The target is a bacterial type-4 uracil-DNA glycosylase: MKACQLCPLGKTRKNLVFGEGNPYAQIVFVGEAPGADEDEQGQPFVGRAGQLLTKIIEAMGLMRKDVYICNILKCRPPGNRNPLPNEIELCEPFLKNQLQIISPRVICTLGKFAAQTLLKTETPITALRGRFQSYEGIKLMPTYHPAYLLRNPSAKKFVWEDVKMIMKEVKA

The starting binder is a nanobody, numbered sequentially along its chain: QLQLVESGGGLVQAGGSMRLSCAASGTIPIYLMGWHRQAPGKQRELVAKITDGRTYYDDSVKGRFTISRDNTKNTVYLQMNSLKVEDTAVYYCAAYVGRTLAFAYWGQGTQVTVSS

Here is the predicted structure of the unmutated complex.
């Protein structure tokens, strides 16, 4: 559990970051991996990008406690490098366990890596976002990562389109 | 270490009732318990879950099934009424020991067969 050593990242991380939120959430946000702030605090999406995600959730009329937030990886890769295939293989089962019991109406993947990894595709995020896909029988909406929005504020309008579609689906 | 043992499955006619039980043995505190089912050729799906009194039901069973939990016996129940042929499946109990929901313990499964 908190001493997980299934893959080499267990030797370099400070804290496991499994996720947080509502076990009855209708929306689960899934990012790539913990960053430096998340690793330090043991909580998902708490850095600058995470603070923007909180604002997006609030704009949807929700609080963080109403949703569930996590990543594919539960351990920070050194230097925030991209996850390796064997790290994903060893760590993704935790995500599958979480999704099976939460049973959300929608998974919202944050960024290219999370979307392409779960959908097993190389299709660019610009072509993936804005359309419902499927992961393990659950609807999945890919959108841009909040970190991308910090560098590219004009893309916020596309994320807003995507989350409006999510809210329409959850209300139906 | 946590072990889950389901009981109560079997054969029942459509419209009938059945109660499943799942007893947990071990010392690990359990945060959330649930029932899943897997029909032949289909993916395992969540049927119902329970925490500290709050419950969830899949739309296909809402109003017909009731989940309950006896913390003193470390046991979760699934009361199934107005059973339909499509409820036929292996029913699995699951227990989640932490709020992260990342770690699940599973029972062996119990067969429920609903005949028309």
């Amino acid at each position: 559990m908190k001493a997980c050593q299934l893959c080499p990242l267990g030797k370099t991380r400070k804290n496991l970051v499994f996720g947080e939120g509502n076990p009855y959430a209708q929306i689960v946000f899934v990012g790539e991996a913990p960053g430096a702030d998340e690793d330090e605090q043991g909580q998902p999406f708490v850095g600058r990008a995470g603070q923007l995600l909180t604002k997006i959730i609030e704009a949807m009329g929700l609080m963080r406690k109403d949703v569930y937030i996590c990543n594919i990886l539960k351990c920070r890769p050194p230097g925030n490098r991209n996850p390796l295939p064997n790290e994903i293989e060893l760590c993704e089962p935790f995500l599958k366990n979480q999704l099976q019991i939460i049973s959300p109406r929608v998974i919202c993947t944050l960024g290219k890596f999370a979307a392409q990894t779960l959908l097993k595709t190389e299709t660019p995020i610009t072509a993936l976002r804005g359309r419902f896909q499927s992961y393990e029988g659950i609807k999945l909406m890919p959108t841009y990562h909040p970190a991308y929005l910090l560098r590219n504020p004009s893309a916020k309008k596309f994320v807003w389109e995507d989350v409006k579609m999510i809210m329409k689906e959850v209300k139906a | 270490q946590l072990q889950l043992v389901e009981s109560g499955g079997g054969l029942v006619q459509a419209g009938g009732s059945m109660r499943l039980s799942c007893a947990a043995s071990g010392t690990i505190p359990i945060y959330l318990m649930g029932w899943h089912r897997q029909a032949p050729g289909k993916q395992r799906e969540l049927v119902a879950k329970i925490t500290d009194g709050r419950t969830y039901y899949d739309d296909s069973v809402k109003g017909r099934f009731t989940i309950s939990r006896d913390n003193t016996k470390n046991t979760v129940y699934l009361q199934m009424n107005s059973l339909k042929v499509e409820d036929t499946a292996v029913y699995y109990c699951a227990a989640y020991v932490g709020r992260t929901l990342a770690f699940a313990y599973w029972g062996q499964g119990t067969q429920v067969t609903v005949s028309s």

All structures and binding effects described here are computed, and none was measured.

The first design introduces Y96M and R99W into CDR3, and it falls far behind the starting nanobody, the initial reference, in the prediction. Binder Tyr96 rests against target Ile101, while binder Arg99 only grazes target Tyr68. The variant cannot be placed reliably on the target, so loss of the Tyr96 ring is only a possible cause.

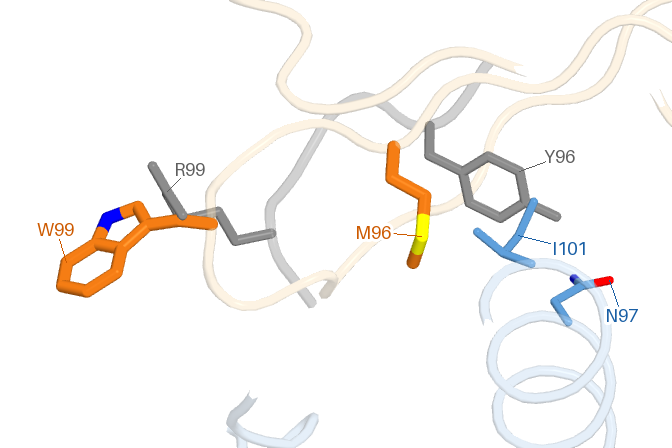
Y96M and R99W near target Asn97 and Ile101, with old side chains in gray, new ones in orange and target residues in blue. Throughout, dashed lines are the polar contacts of just the one model drawn; the text counts only contacts that most of the models share.

Pairing F103G with A104K is predicted to diminish binding greatly. Binder Phe103 lies against target Met1, Phe18 and Phe94, whereas glycine barely reaches Met1. The new lysine hydrogen-bonds to target Asn97, but binder Ala102 loses its backbone bond to that residue and its contact with Phe94. The added polar contact apparently cannot make up for uncovering a hydrophobic patch.

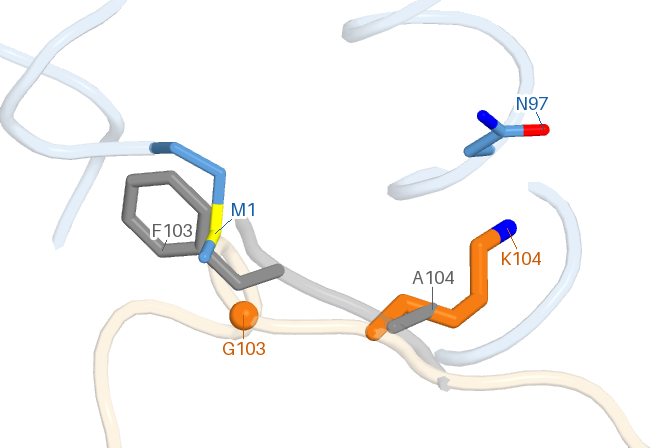
F103G and A104K near target Met1 and Asn97, with the old binder superimposed on the new pose.

With T51L in CDR2 and F103I in CDR3, the nanobody outperforms the start in silico and becomes the reference. Leu51 gives up threonine's side-chain hydrogen bond to target Tyr24 but keeps the backbone bond and the packing. Ile103 covers less than phenylalanine did, retaining target Phe94, while binder Tyr96 gains contact with target Asn97. An aliphatic residue thus seems sufficient at 103, although the contacts do not clearly explain the gain.

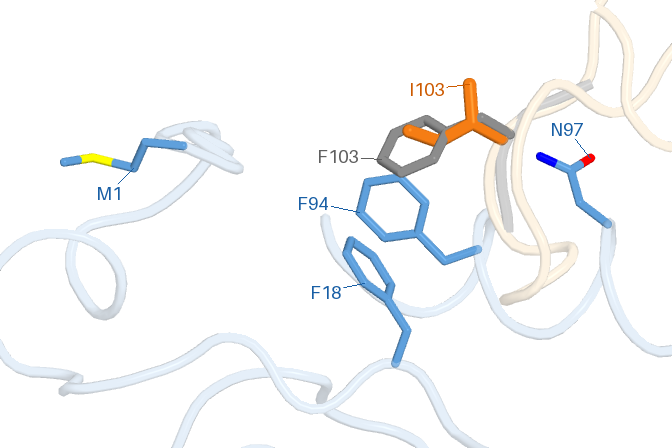
F103I among target Met1, Phe18, Phe94 and Asn97.

Adding I50Y, R54K and L101E is expected to hurt severely. In the reference, binder Ile50 skims target Tyr24, Arg54 packs and bonds with it, and Leu101 nestles among target Pro23, Gln98, Ile101 and Ile102. No dependable complex emerges for the variant. Burying a charged glutamate in that largely nonpolar site is a plausible, though not isolated, cause.

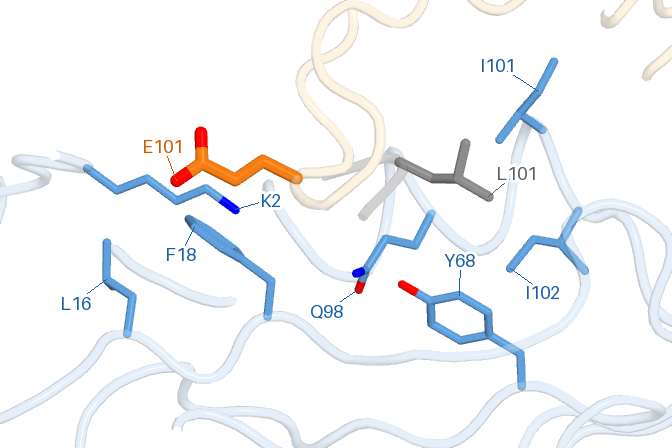
L101E, superimposed on the earlier pose, with target Lys2, Leu16, Phe18, Tyr68, Gln98, Ile101 and Ile102.

The design carrying L51V, R99S and A104L underperforms by a wide margin in silico. Binder Leu51 lies on target Tyr24, while Arg99 and Ala104 only brush target Tyr68 and Asn97, respectively. Valine may fit Tyr24 less well, or leucine may crowd Asn97, but the variant's placement is too uncertain to tell.

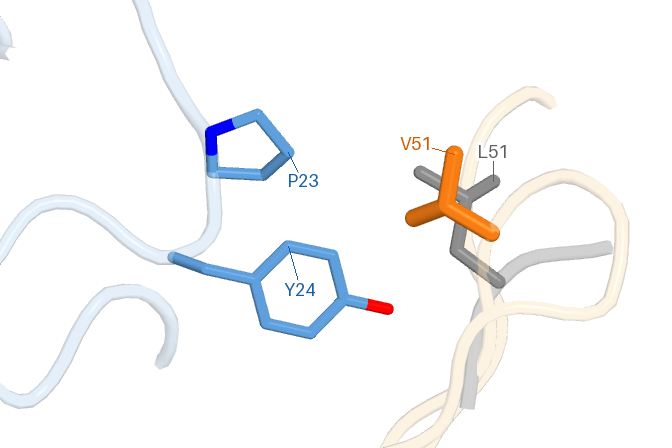
L51V beside target Pro23 and Tyr24.

Together, L32I, Y56W and T100S are predicted to boost binding, and all three enter the reference. Each keeps its predecessor's target partners: Ile32 touches Ile101, Trp56 lies against Tyr24, and Ser100 meets Phe18 while its backbone bonds to Tyr68 and Gln98. Binder Leu101 now also reaches Tyr68. A subtly better fit seems likely, but no single mutation can take the credit.

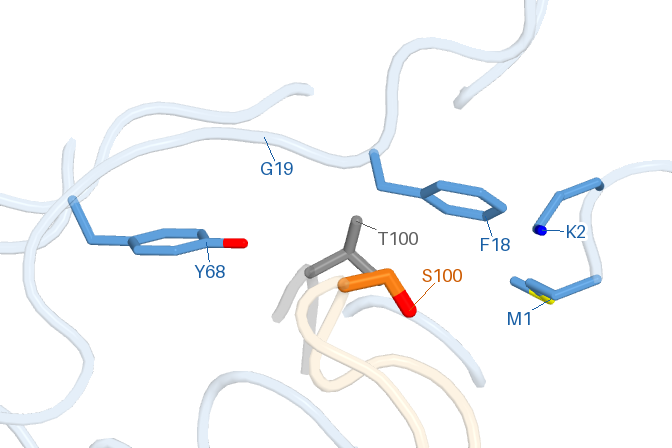
T100S with target Met1, Lys2, Phe18, Gly19 and Tyr68.

R99K with A104K comes out behind in the prediction. Lys99 stays as marginal to target Tyr68 as arginine was, and Lys104 adds hydrogen bonds to target Asn97 and Gln100. In the binder's framework, however, His36 loses its bond to the Gln100 backbone, and Gln43 lets go of target Glu136 and Gly137. Once again, new bonds from Lys104 come with losses elsewhere.

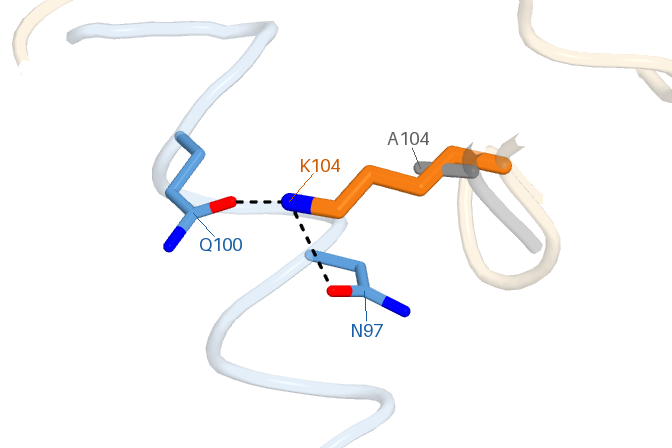
A104K beside target Asn97 and Gln100.

The mutations I28L in CDR1 and V97P in CDR3 are expected to help, and both are carried forward. Neither position touches the target consistently, before or after, so contacts do not explain the result. Proline restricts the backbone and might hold CDR3 in a useful shape, but its effect is not separated from that of Leu28.

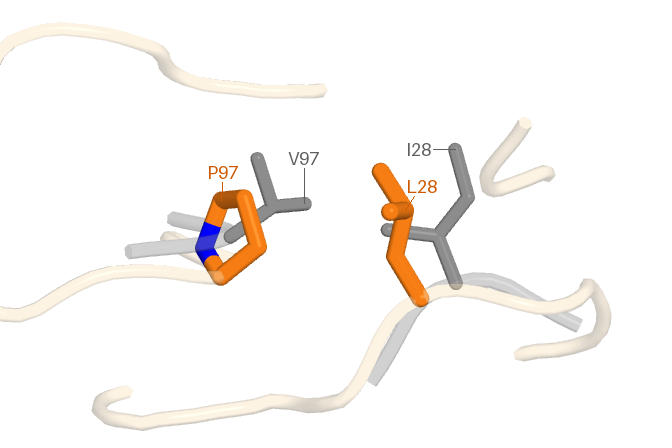
V97P and I28L, with no target residue near enough to draw.

Combining W56M and Y96E is predicted to diminish binding sharply. In the reference, Trp56 lies on target Tyr24, and Tyr96 packs against target Asn97 and Ile101 while bonding to the Asn97 backbone. The variant has no trustworthy binding geometry. Removing both aromatic side chains and bringing a charge near the nonpolar Ile101 may be responsible.

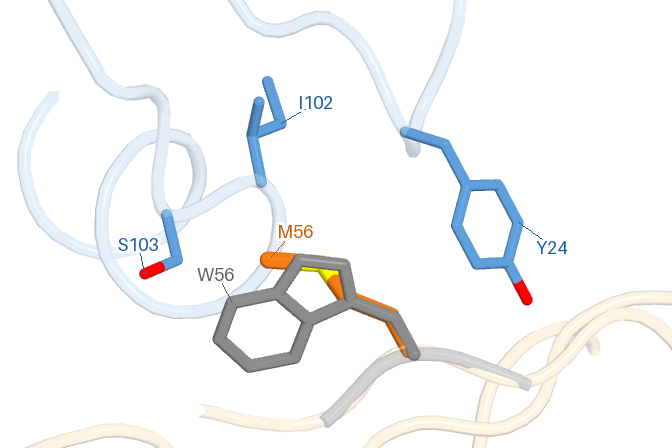
W56M, overlaid on the earlier pose, with target Tyr24, Ile102 and Ser103.

I32L, S100T and I103F restore three starting residues, and the design underperforms the reference in silico. Leu32 and Thr100 keep the same partners, and Phe103 adds target Phe18 to the Met1 and Phe94 contacts that Ile103 now makes. The contacts leave the decline unexplained, and they show that touching more residues need not mean a better fit.

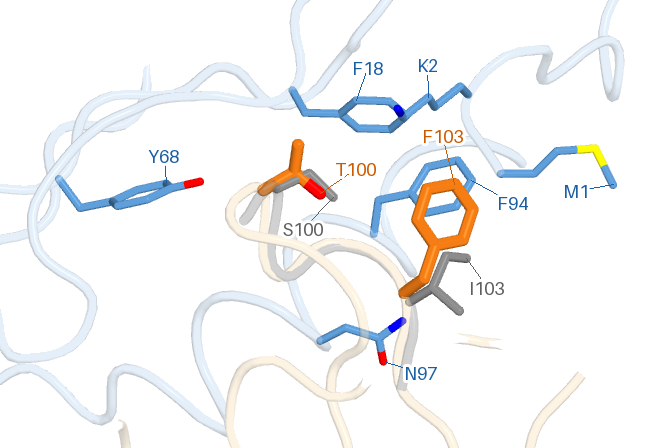
S100T and I103F with target Met1, Lys2, Phe18, Tyr68, Phe94 and Asn97.

A design with K49F, I50L and S100W comes out far behind in the prediction. Binder Lys49 donates hydrogen bonds to the backbone of target Pro23, Ile101 and Ile102, which a phenylalanine side chain cannot do. Position 50 is peripheral, but tryptophan may be too large for the place Ser100 occupies beside target Phe18. Both explanations are tentative, since no reliable arrangement is found.

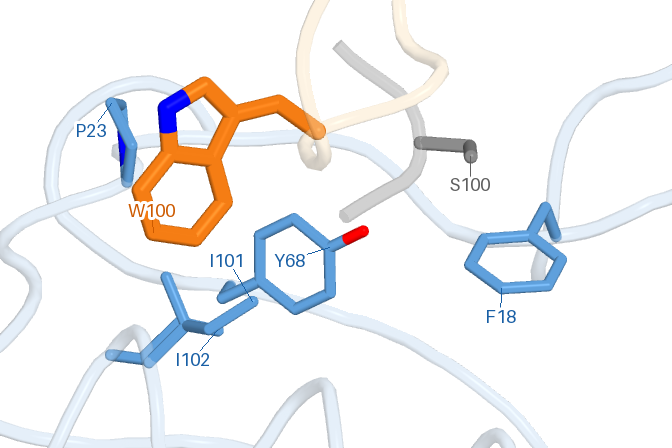
S100W with target Phe18, Pro23, Tyr68, Ile101 and Ile102.

R54L and Y96F are jointly expected to hurt. Leu54 preserves arginine's packing and backbone bond with target Tyr24. Phe96 still meets target Asn97 and Ile101 but, lacking a hydroxyl, loses the bond to the Asn97 backbone. This suggests that the hydroxyl matters, although the lost charge at 54 could also contribute.

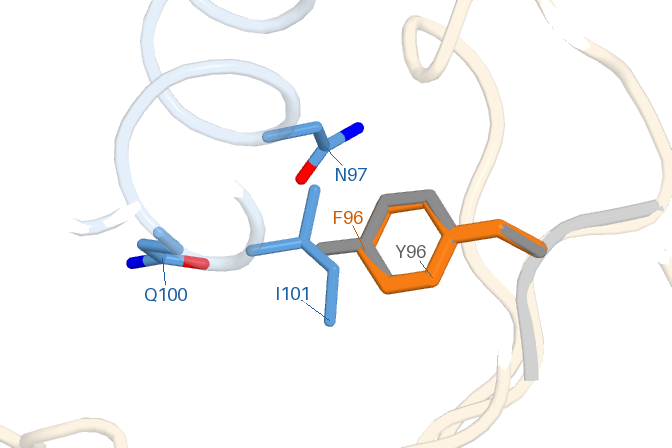
Y96F near target Asn97, Gln100 and Ile101.

When I50Y accompanies L101F, the nanobody underperforms badly in silico. Tyr50, like isoleucine, hardly reaches target Tyr24. Binder Phe101 keeps leucine's neighbours but loses the main-chain hydrogen bond with target Gln98, perhaps because the larger ring displaces the loop. I50Y also accompanied L101E, however, so it may share the blame in both designs.

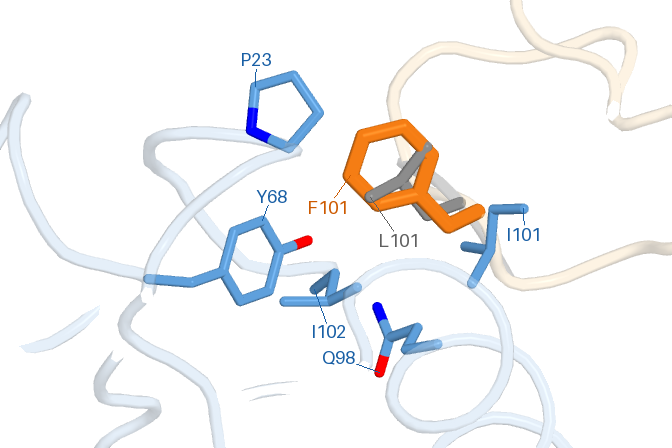
L101F among target Pro23, Tyr68, Gln98, Ile101 and Ile102.

W56K with S100T leaves predicted binding about unchanged, and the reference is kept. Lys56 lies on target Tyr24 as tryptophan did, presumably through its aliphatic stem, and Thr100 reproduces serine's contacts with target Phe18, Tyr68 and Gln98. Both substitutions appear tolerated, unless their effects cancel.

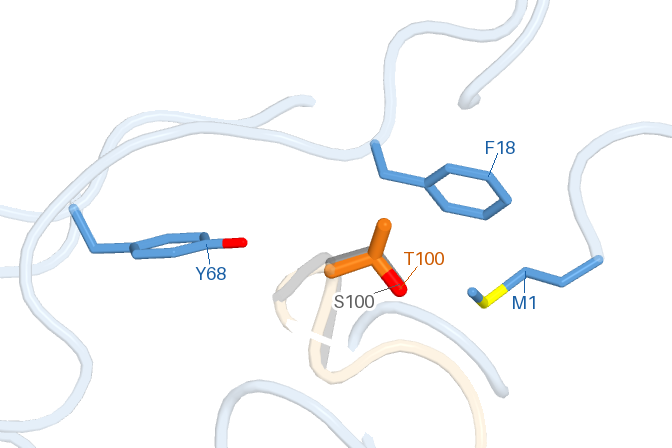
S100T beside target Met1, Phe18 and Tyr68.

Introducing G34I, R54S and Y96M is predicted to diminish binding strongly. Ser54 retains the contacts with target Tyr24, but Met96 loses target Asn97 and keeps only Ile101. Ile34 touches Ile101 as faintly as glycine did, while binder Ile32, Leu46 and Lys49 all stop packing against it. Added bulk at 34, the missing ring at 96, or both may unsettle this cluster.

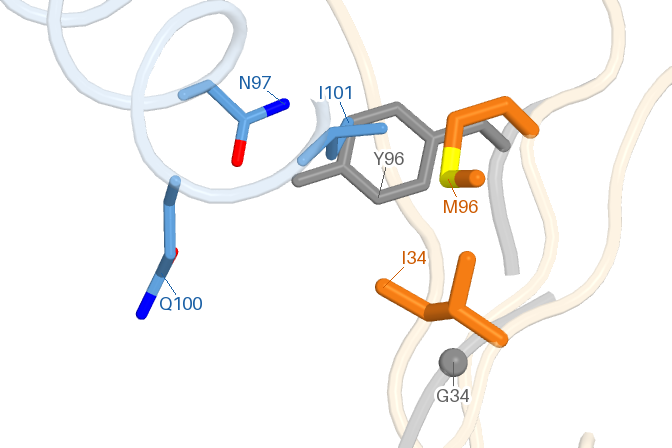
Y96M and G34I near target Asn97, Gln100 and Ile101.

The best design overall carries I28L, L32I, T51L, Y56W, V97P, T100S and F103I, and it comes out far ahead of the start in the prediction, with a confidently modelled interface: QLQLVESGGGLVQAGGSMRLSCAASGTLPIYIMGWHRQAPGKQRELVAKILDGRTWYDDSVKGRFTISRDNTKNTVYLQMNSLKVEDTAVYYCAAYPGRSLAIAYWGQGTQVTVSS

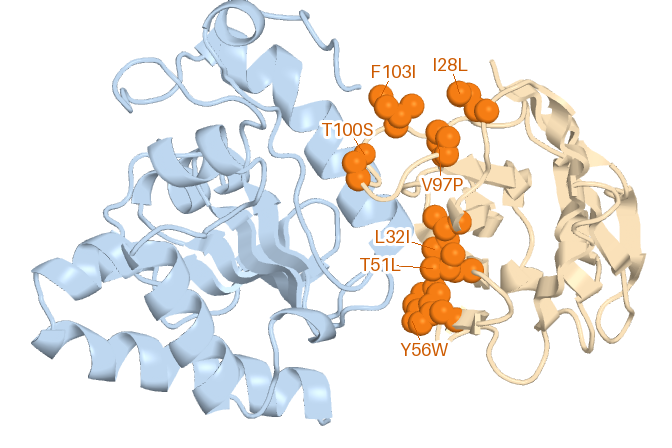
The final complex, with the target in pale blue, the binder in pale orange and side chains that differ from the start as orange spheres.

The predictions favor a binder that surrounds target Ile101 with Ile32, Leu46, Tyr96 and Leu101, while Lys49 and the Tyr96 hydroxyl bond to the target backbone. Target Tyr24 is held by backbone bonds from binder positions 51 and 54 and by packing from Leu51, Arg54 and Trp56, although lysine also appears acceptable at 56. The patch formed by target Met1, Phe18 and Phe94 suits a small serine or threonine at binder position 100, alanine at 102 and a hydrophobic residue at 103, with isoleucine in the best designs. Away from the interface, binder Leu28 and Pro97 are favored as a pair.

Because the mutations came in groups, what to avoid is less certain for any one residue. The predictions disfavor designs that replace binder Tyr96 or Lys49, put a charge or an aromatic ring at 101, remove the side chain at 103, or add substantial bulk at 34, 50, 100 or 104. They favor preserving snug nonpolar packing and the existing backbone hydrogen bonds over adding polar contacts at the edge.